Side-chain swaps in an antibody Fv directed at a putative Se/S carrier protein

A lysine on a helix of the target stood out in the starting complex, where it took part in side-chain packing, a hydrogen bond and a salt bridge. The target was a putative Se/S carrier protein-like domain-containing protein from Bacillota, and the binder was an antibody Fv. All structures and binding outcomes were computed predictions, not laboratory measurements.

Target sequence: MDESNIEKQKDFYILFHNYTEGLKLEALLKQNKIKYVISPTPRKLSSFCGMSIKYQKKDEERIAVLVKEHDIKIEGFFGI

Starting design: VH: EVQLVESGAEVKKPGSSVKVSCKASGGTFGYFTISWVRQAPGQGLEWMGRIHFFLGQTRYAQKFQGRVTITADESTSTAYMELSSLRSEDTAVYYCARSPWIILINDTEYWGQGTTVTVSS VL: QSALTQPASVSGSLGQSVTISCTGTSSDVGGYSIVSWYQQHPGKAPNLMIYDTTRASGVSNRFSGSKSGNTASLTISGLQAEDEADYYCSSHAVKNPWVFGGGTKLTVL

Folding the sequences together gives this model.
Amino acid sequence: MDESNIEKQKDFYILFHNYTEGLKLEALLKQNKIKYVISPTPRKLSSFCGMSIKYQKKDEERIAVLVKEHDIKIEGFFGI
Amino acid sequence: EVQLVESGAEVKKPGSSVKVSCKASGGTFGYFTISWVRQAPGQGLEWMGRIHFFLGQTRYAQKFQGRVTITADESTSTAYMELSSLRSEDTAVYYCARSPWIILINDTEYWGQGTTVTVSS
Amino acid sequence: QSALTQPASVSGSLGQSVTISCTGTSSDVGGYSIVSWYQQHPGKAPNLMIYDTTRASGVSNRFSGSKSGNTASLTISGLQAEDEADYYCSSHAVKNPWVFGGGTKLTVL
Repeated sequence: MDESNIEKQKDFYILFHNYTEGLKLEALLKQNKIKYVISPTPRKLSSFCGMSIKYQKKDEERIAVLVKEHDIKIEGFFGI
Repeated sequence: EVQLVESGAEVKKPGSSVKVSCKASGGTFGYFTISWVRQAPGQGLEWMGRIHFFLGQTRYAQKFQGRVTITADESTSTAYMELSSLRSEDTAVYYCARSPWIILINDTEYWGQGTTVTVSS
Repeated sequence: QSALTQPASVSGSLGQSVTISCTGTSSDVGGYSIVSWYQQHPGKAPNLMIYDTTRASGVSNRFSGSKSGNTASLTISGLQAEDEADYYCSSHAVKNPWVFGGGTKLTVL
């Protein structure tokens, strides 16, 4: 694998401590017409919750605002 | 170029508290996390906790739960770590760092210069 | 959290290669954790050299990282006097706290 291309091929995930917070964020993303994919948490990001939300980097700021405004508890935003 | 600048050295008595600051300059912030890591004289590195700067959400190492408080002030690009009920074994250099929680290969990791805290009678 | 085991010291002559080991468990080094390597000169903050197996920006290609089983390794080739420092491995995962090894003092002879 060419390590110089890792940035070009990154996928971005939001991780949660529990499913309830993940479902809350999913509902907000749907309401705000932000593209997302419910994904099994990537093994490299192993967390407490097997649910993750895969998103497009360009939407990260919009998502972060929603998370803050609605006090959604997340583990963070991760690129791999 | 981002720099993390920490507050000056402190000498404290047992039982008191210390609050160390970590100011980011010359760069972007908001979606990064700031960790606090300490190093006692002649010892290794020990993670204390972190804060997601924009969200204000924190996580603490079990050892420090109940004694450490980490906060952020977005308006000044500054994170704070307060350690209470100080003991002689809390004598250490305290570093702030952008946390490896977010694995973005194009990001550069930054560390403050360290703040020496000495706890003595 | 499990300790990461590093040798207390290693040494090598100018121009030689050395390898520093970092041994954990199947639940950290051998599992899903991200293993990183830090260099620390006296009086300075730690400096990231390797995260996972990738060199950090600006780090010489004399530094390389690898992982096999429950052991991660940092190899420094073409030793130079400036390489004399303390080296720490670390392990990190979302559900696991950020943990450092005990550190290894590298002496360049």

Binder residues are marked HC (heavy chain) or LC (light chain), and unmarked residues belong to the target. Numbering is sequential along each chain and follows no antibody scheme. The starting design served as the first lead.

The first variant swapped Y to D at HC position 31 and V to T at LC position 94. HC Y31 had rested against E61, and LC V94 among L15, L45, S47, E75 and F78. The modeled complex suggested that the pair loosened binding relative to the current lead. The pose shifted, HC D31 held no stable contact, and LC T94 kept only a hydrogen bond to the S47 backbone. An acid near E61 and a hydroxyl in a largely nonpolar pocket may both have been unfavorable.

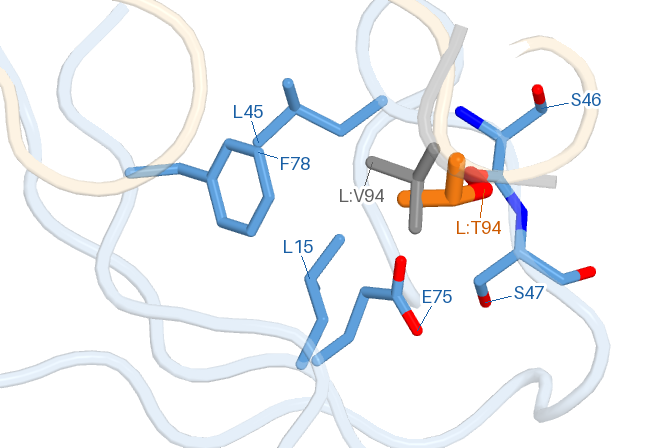
V to T at LC position 94, with the old side chain in gray, the new in orange, and target residues including L15, L45, S47 and F78 in blue. Only one of the repeated predictions is pictured each time, with dashes for its possible hydrogen bonds; the text follows the consensus of the predictions, so the two can differ.

Q to R at HC position 57 came with I to L at HC position 102. HC Q57 had hydrogen-bonded to the backbone of I72 and I74, while HC I102 grazed F77 and F78. Versus the current lead, this variant was predicted to be the weaker binder. HC L102 settled against F78, but HC R57 bonded only to I74, suggesting that the glutamine amide better matched this stretch of backbone.

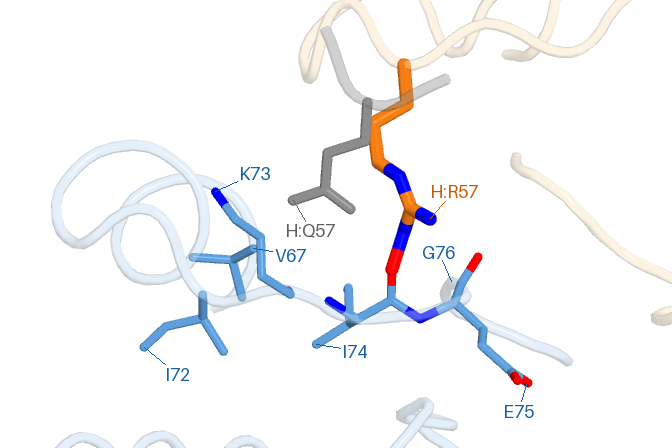
Q to R at HC position 57, beside target I72, K73 and I74.

The next variant combined I to E at HC position 102, I to R at HC position 105 and V to M at LC position 94. The old residues had, respectively, brushed F77 and F78, leaned on K10, and occupied the pocket by L15 and L45. The swaps were predicted to disfavor complex formation. No reliable pose emerged, so a poor match of glutamate with aromatic rings, or of arginine with K10, remained conjecture.

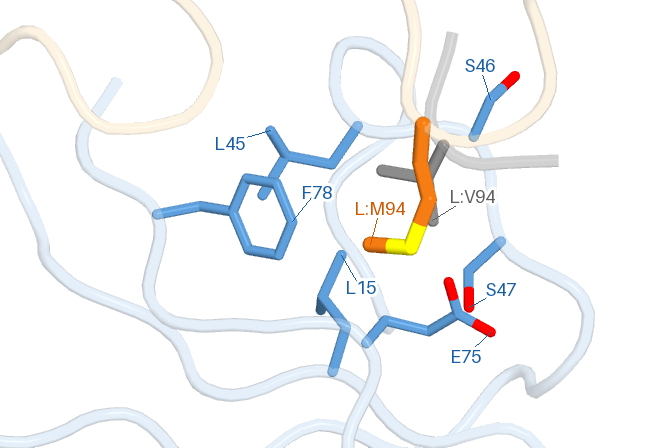
V to M at LC position 94, among target L15, L45, S47 and F78.

Three HC swaps followed: T to I at position 33, S to G at position 99 and W to F at position 101. None of the old residues had touched the target consistently. The modeled complex suggested much tighter binding than for the current lead, and all three were carried forward. HC F101, in CDR-H3, now met F77, while HC I33 and HC G99 made no lasting contact. Elsewhere, HC R50 gained a salt bridge to E75 and a hydrogen bond to its backbone, and HC R59 reached F48. A smaller ring and a more flexible loop may have let the binder seat more closely, although no swap was tested alone.

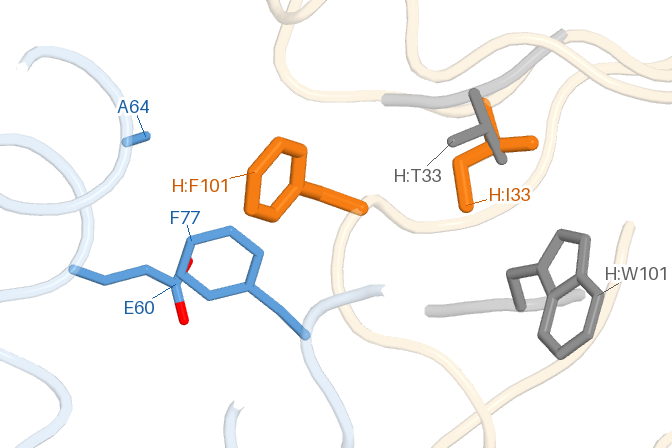
W to F at HC position 101 and T to I at HC position 33, with target E60, A64 and F77 and the old binder laid onto the new pose.

T to L at HC position 108 altered a CDR-H3 residue with no stable target contact. Against the current lead, the variant was expected to bind more weakly. The leucine also stayed off the target, while HC L55 gained F77 and HC R59 lost F48. These indirect changes did not clearly explain the result.

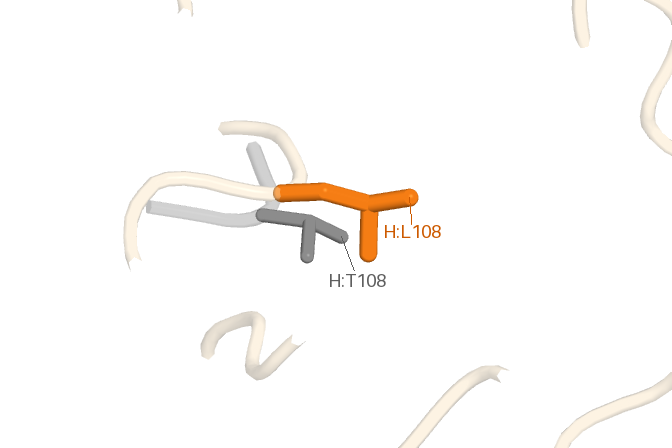
T to L at HC position 108, with no target residue close enough to be drawn.

R to S at HC position 50 was paired with I to L at HC position 102. HC R50 had held E75, and HC I102 by now lay against F12, K57, E60, F77 and F78. In the prediction, the pair likely disfavored complex formation. The leucine kept the same neighbors, whereas the serine lost the bonds to E75 and HC R59 left F48. Removal of the positive charge was therefore the more plausible cause.

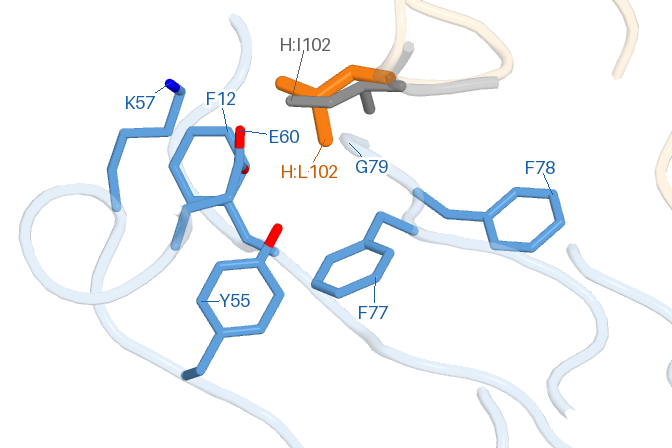
I to L at HC position 102, among target F12, K57, E60, F77 and F78.

Another variant swapped H to T at HC position 52, F to I at HC position 54 and V to H at LC position 94. HC H52 had skimmed E75, G76 and F77, HC F54 had covered A64, V65 and K68, and LC V94 had sat in its pocket. The modeled complex suggested essentially unchanged binding, and the current lead was retained. HC T52 made no stable contact, and HC I54 kept only the hydrogen bond from its backbone to K68. LC H94 lay along L45 to F48 and bonded to the S46 backbone, perhaps offsetting the lost helix packing.

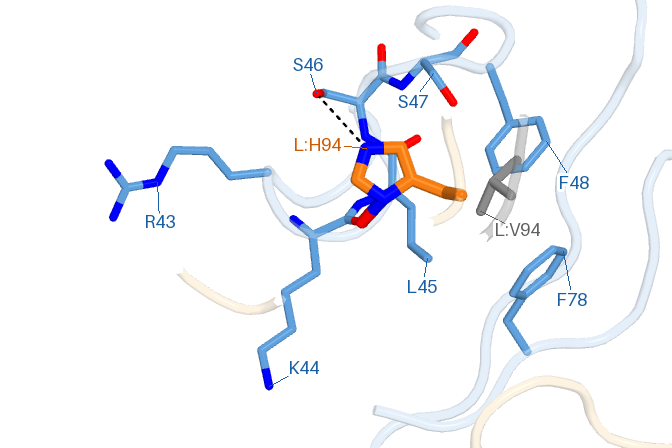
V to H at LC position 94, alongside target L45, S46, S47 and F48.

R to K at HC position 50 was tried with I to L at HC position 105 and V to A at LC position 94. HC R50 had bonded to E75, HC I105 had touched K10 and G79, and LC V94 had met L15, L45, S47 and F78. Versus the current lead, the modeled variant was probably the weaker binder. HC K50 did not hold E75, HC L105 lost G79, and LC A94 reached only L45 and F78. Charge alone seemed not to replace the reach and bonding geometry of arginine, though the underfilled pocket may also have mattered.

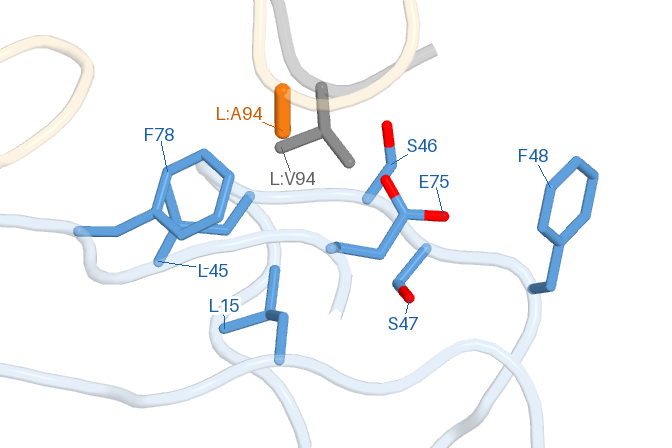
V to A at LC position 94, with target L15, L45, S47 and F78.

L to W at HC position 55 accompanied Y to D at LC position 32. HC L55 had nestled among A64, V67, K68 and I74, and LC Y32 against K44, L45 and I80. The swaps were predicted to disfavor complex formation strongly. The binder could not be placed with confidence, leaving crowding by tryptophan and loss of the tyrosine ring as untested explanations.

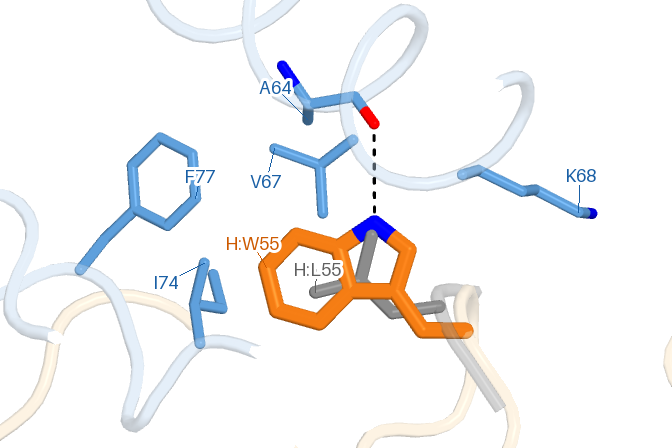
L to W at HC position 55, near target A64, V67, K68 and I74.

The next HC swaps were H to A at position 52, F to W at position 54 and F to Y at position 101. The histidine had lightly touched the strand from E75 to F77, while HC F54 lay on the helix around K68 and HC F101 on F77. Modeling suggested far looser binding than for the current lead. There was no dependable pose to interpret, although the enlarged aromatic side chains may have lacked room.

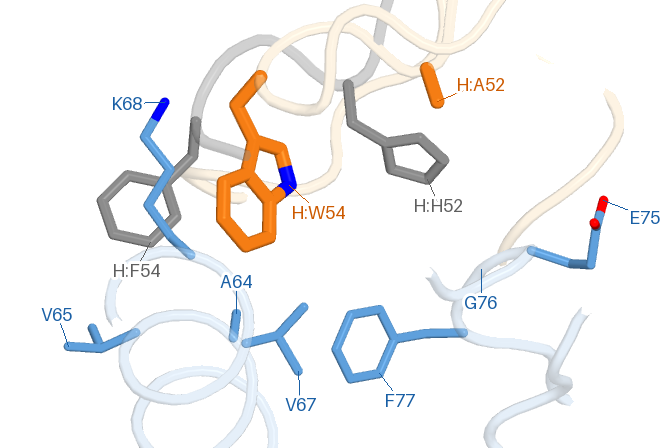
F to W at HC position 54 and H to A at HC position 52, with target A64, V65, K68, G76 and F77.

F to W at HC position 101 restored the starting residue, alongside I to Y at HC position 105. HC F101 had contacted F77, and HC I105 both K10 and G79. This variant was predicted to bind less well than the current lead. HC W101 touched A64 and F77 and hydrogen-bonded to E60, and HC Y105 met K10 and F12. However, HC R50 lost its salt bridge, HC R59 lost F48 and LC V94 lost L15. The bulkier residues apparently gained local contacts at the expense of the wider fit.

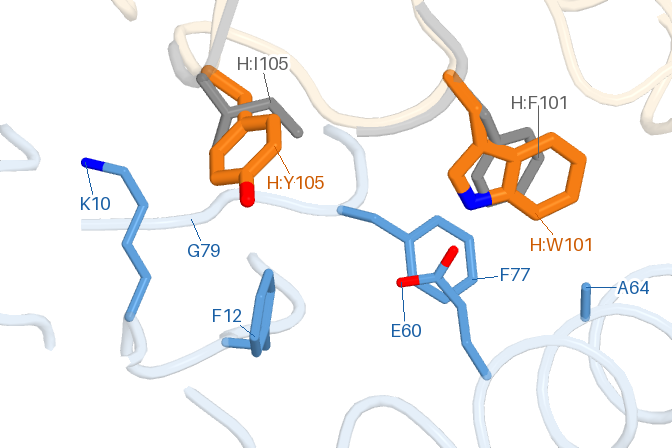
F to W at HC position 101 and I to Y at HC position 105, with target K10, F12, E60, A64 and F77.

H to Y at HC position 52 was made alone, replacing a CDR-H2 residue in only glancing contact with E75, G76 and F77. The swap was predicted to favor complex formation, and this variant became the current lead. HC Y52 lay over G76 and hydrogen-bonded to the F77 backbone. Glycine leaves a strand's surface open, which probably let the longer aromatic side chain lie close and reach the backbone.

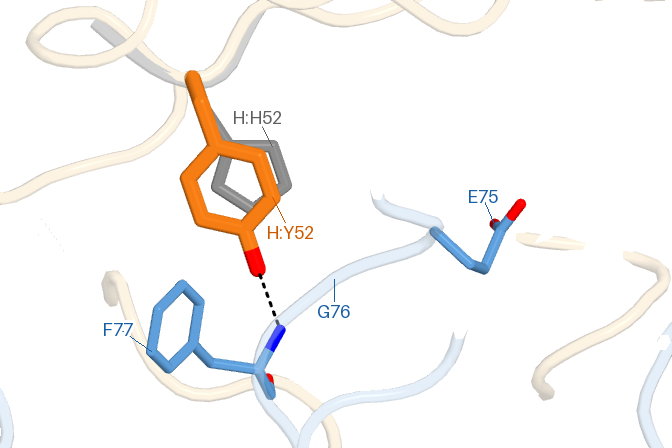
H to Y at HC position 52, beside target E75, G76 and F77.

T to S at LC position 53 changed a CDR-L2 residue that had no persistent target contact. The modeled complex suggested about the same binding, and the current lead stayed. Serine likewise made no contact, so the missing methyl group presumably mattered little.

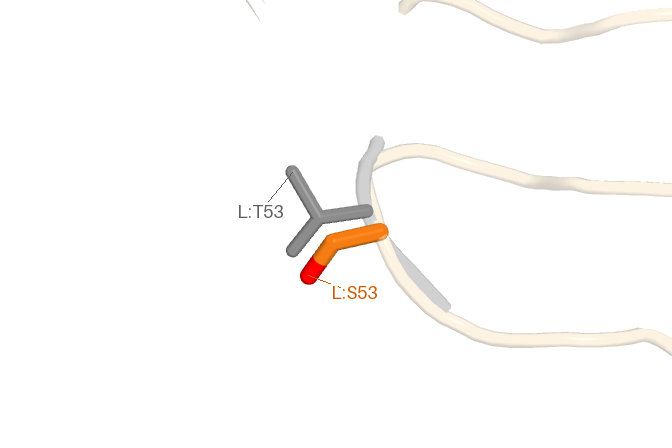
T to S at LC position 53, with no target residue near enough to appear.

F to P at HC position 54 was combined with I to M at HC position 102. HC F54 had covered A64, V65 and K68, bonding to the lysine through its backbone, and HC I102 had touched F12, E60, F77 and F78. Versus the current lead, the variant was predicted to be much the weaker binder. HC P54 touched only K68, without the hydrogen bond, HC M102 traded E60 and F77 for K57 and G79, and HC R50 released E75. Proline restricts the backbone and may have distorted CDR-H2, though the methionine could have contributed.

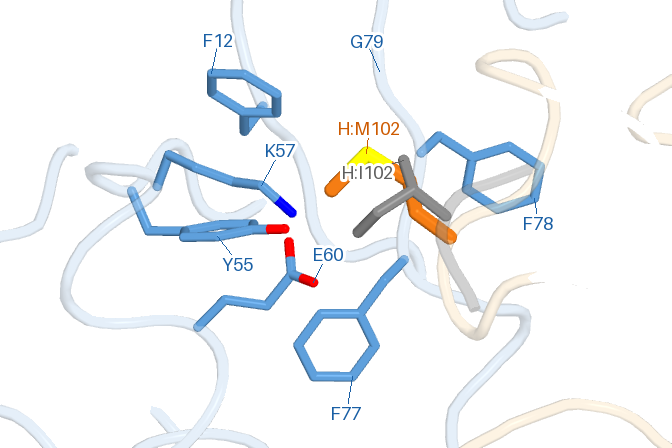
I to M at HC position 102, among target F12, K57, F77, F78 and G79.

I to V at HC position 102 came with H to Y at LC position 92. HC I102 had rested on F12, E60, F77 and F78, whereas LC H92 had no stable partner on the target. In the prediction, the pair likely favored complex formation over the current lead, and both swaps were kept. HC V102 retained the phenylalanines but left E60, LC Y92 reached F78, and HC F101 gained A64 as HC L55 lost it. A compact branched residue and an added ring plausibly suited this aromatic patch, but their contributions were not separated.

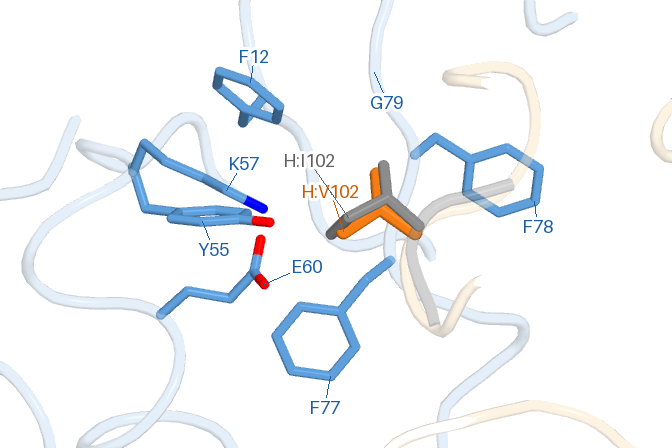
I to V at HC position 102, with target F12, E60, F77 and F78.

This last variant was the best overall, with a confidently modeled interface and far better predicted binding than the start. It differed from the start by HC I33, HC Y52, HC G99, HC F101, HC V102 and LC Y92.

Final design: VH: EVQLVESGAEVKKPGSSVKVSCKASGGTFGYFIISWVRQAPGQGLEWMGRIYFFLGQTRYAQKFQGRVTITADESTSTAYMELSSLRSEDTAVYYCARGPFVILINDTEYWGQGTTVTVSS VL: QSALTQPASVSGSLGQSVTISCTGTSSDVGGYSIVSWYQQHPGKAPNLMIYDTTRASGVSNRFSGSKSGNTASLTISGLQAEDEADYYCSSYAVKNPWVFGGGTKLTVL

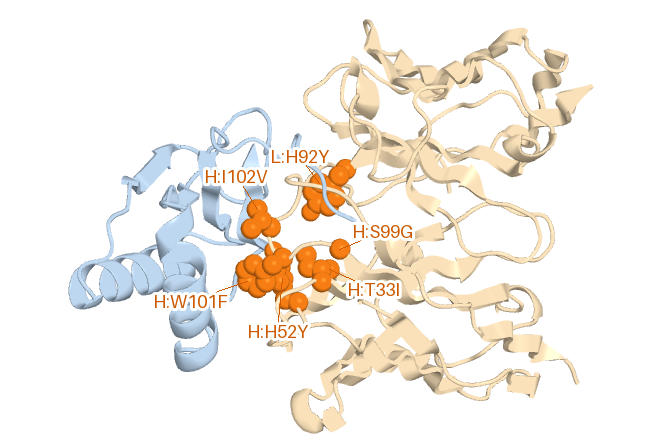
The whole final complex, with the target in pale blue, the binder in pale orange and side chains that differ from the start as orange spheres.

Overall, the predictions favored a binder that hydrogen-bonded to the target backbone between I72 and G79 and covered F12, F77 and F78 with nonpolar side chains. The bonds came from glutamine at HC 57, tyrosine at HC 52, the backbone of HC I103, and arginine at HC 50, which also paired with the charge of E75. The cover came from phenylalanine at HC 101, valine at HC 102, aliphatic residues at HC 103 to 105 and tyrosine at LC 92. On the flanks, the favored design held K68 with HC F54, HC L55 and the acidic HC E74, and filled the pocket by L15 and L45 with LC V94. Mostly on the evidence of combined swaps, the predictions argued against losing the HC R50 salt bridge, placing tryptophan at HC 54, 55 or 101, putting proline at HC 54, or replacing aromatic and aliphatic contacts with charged residues.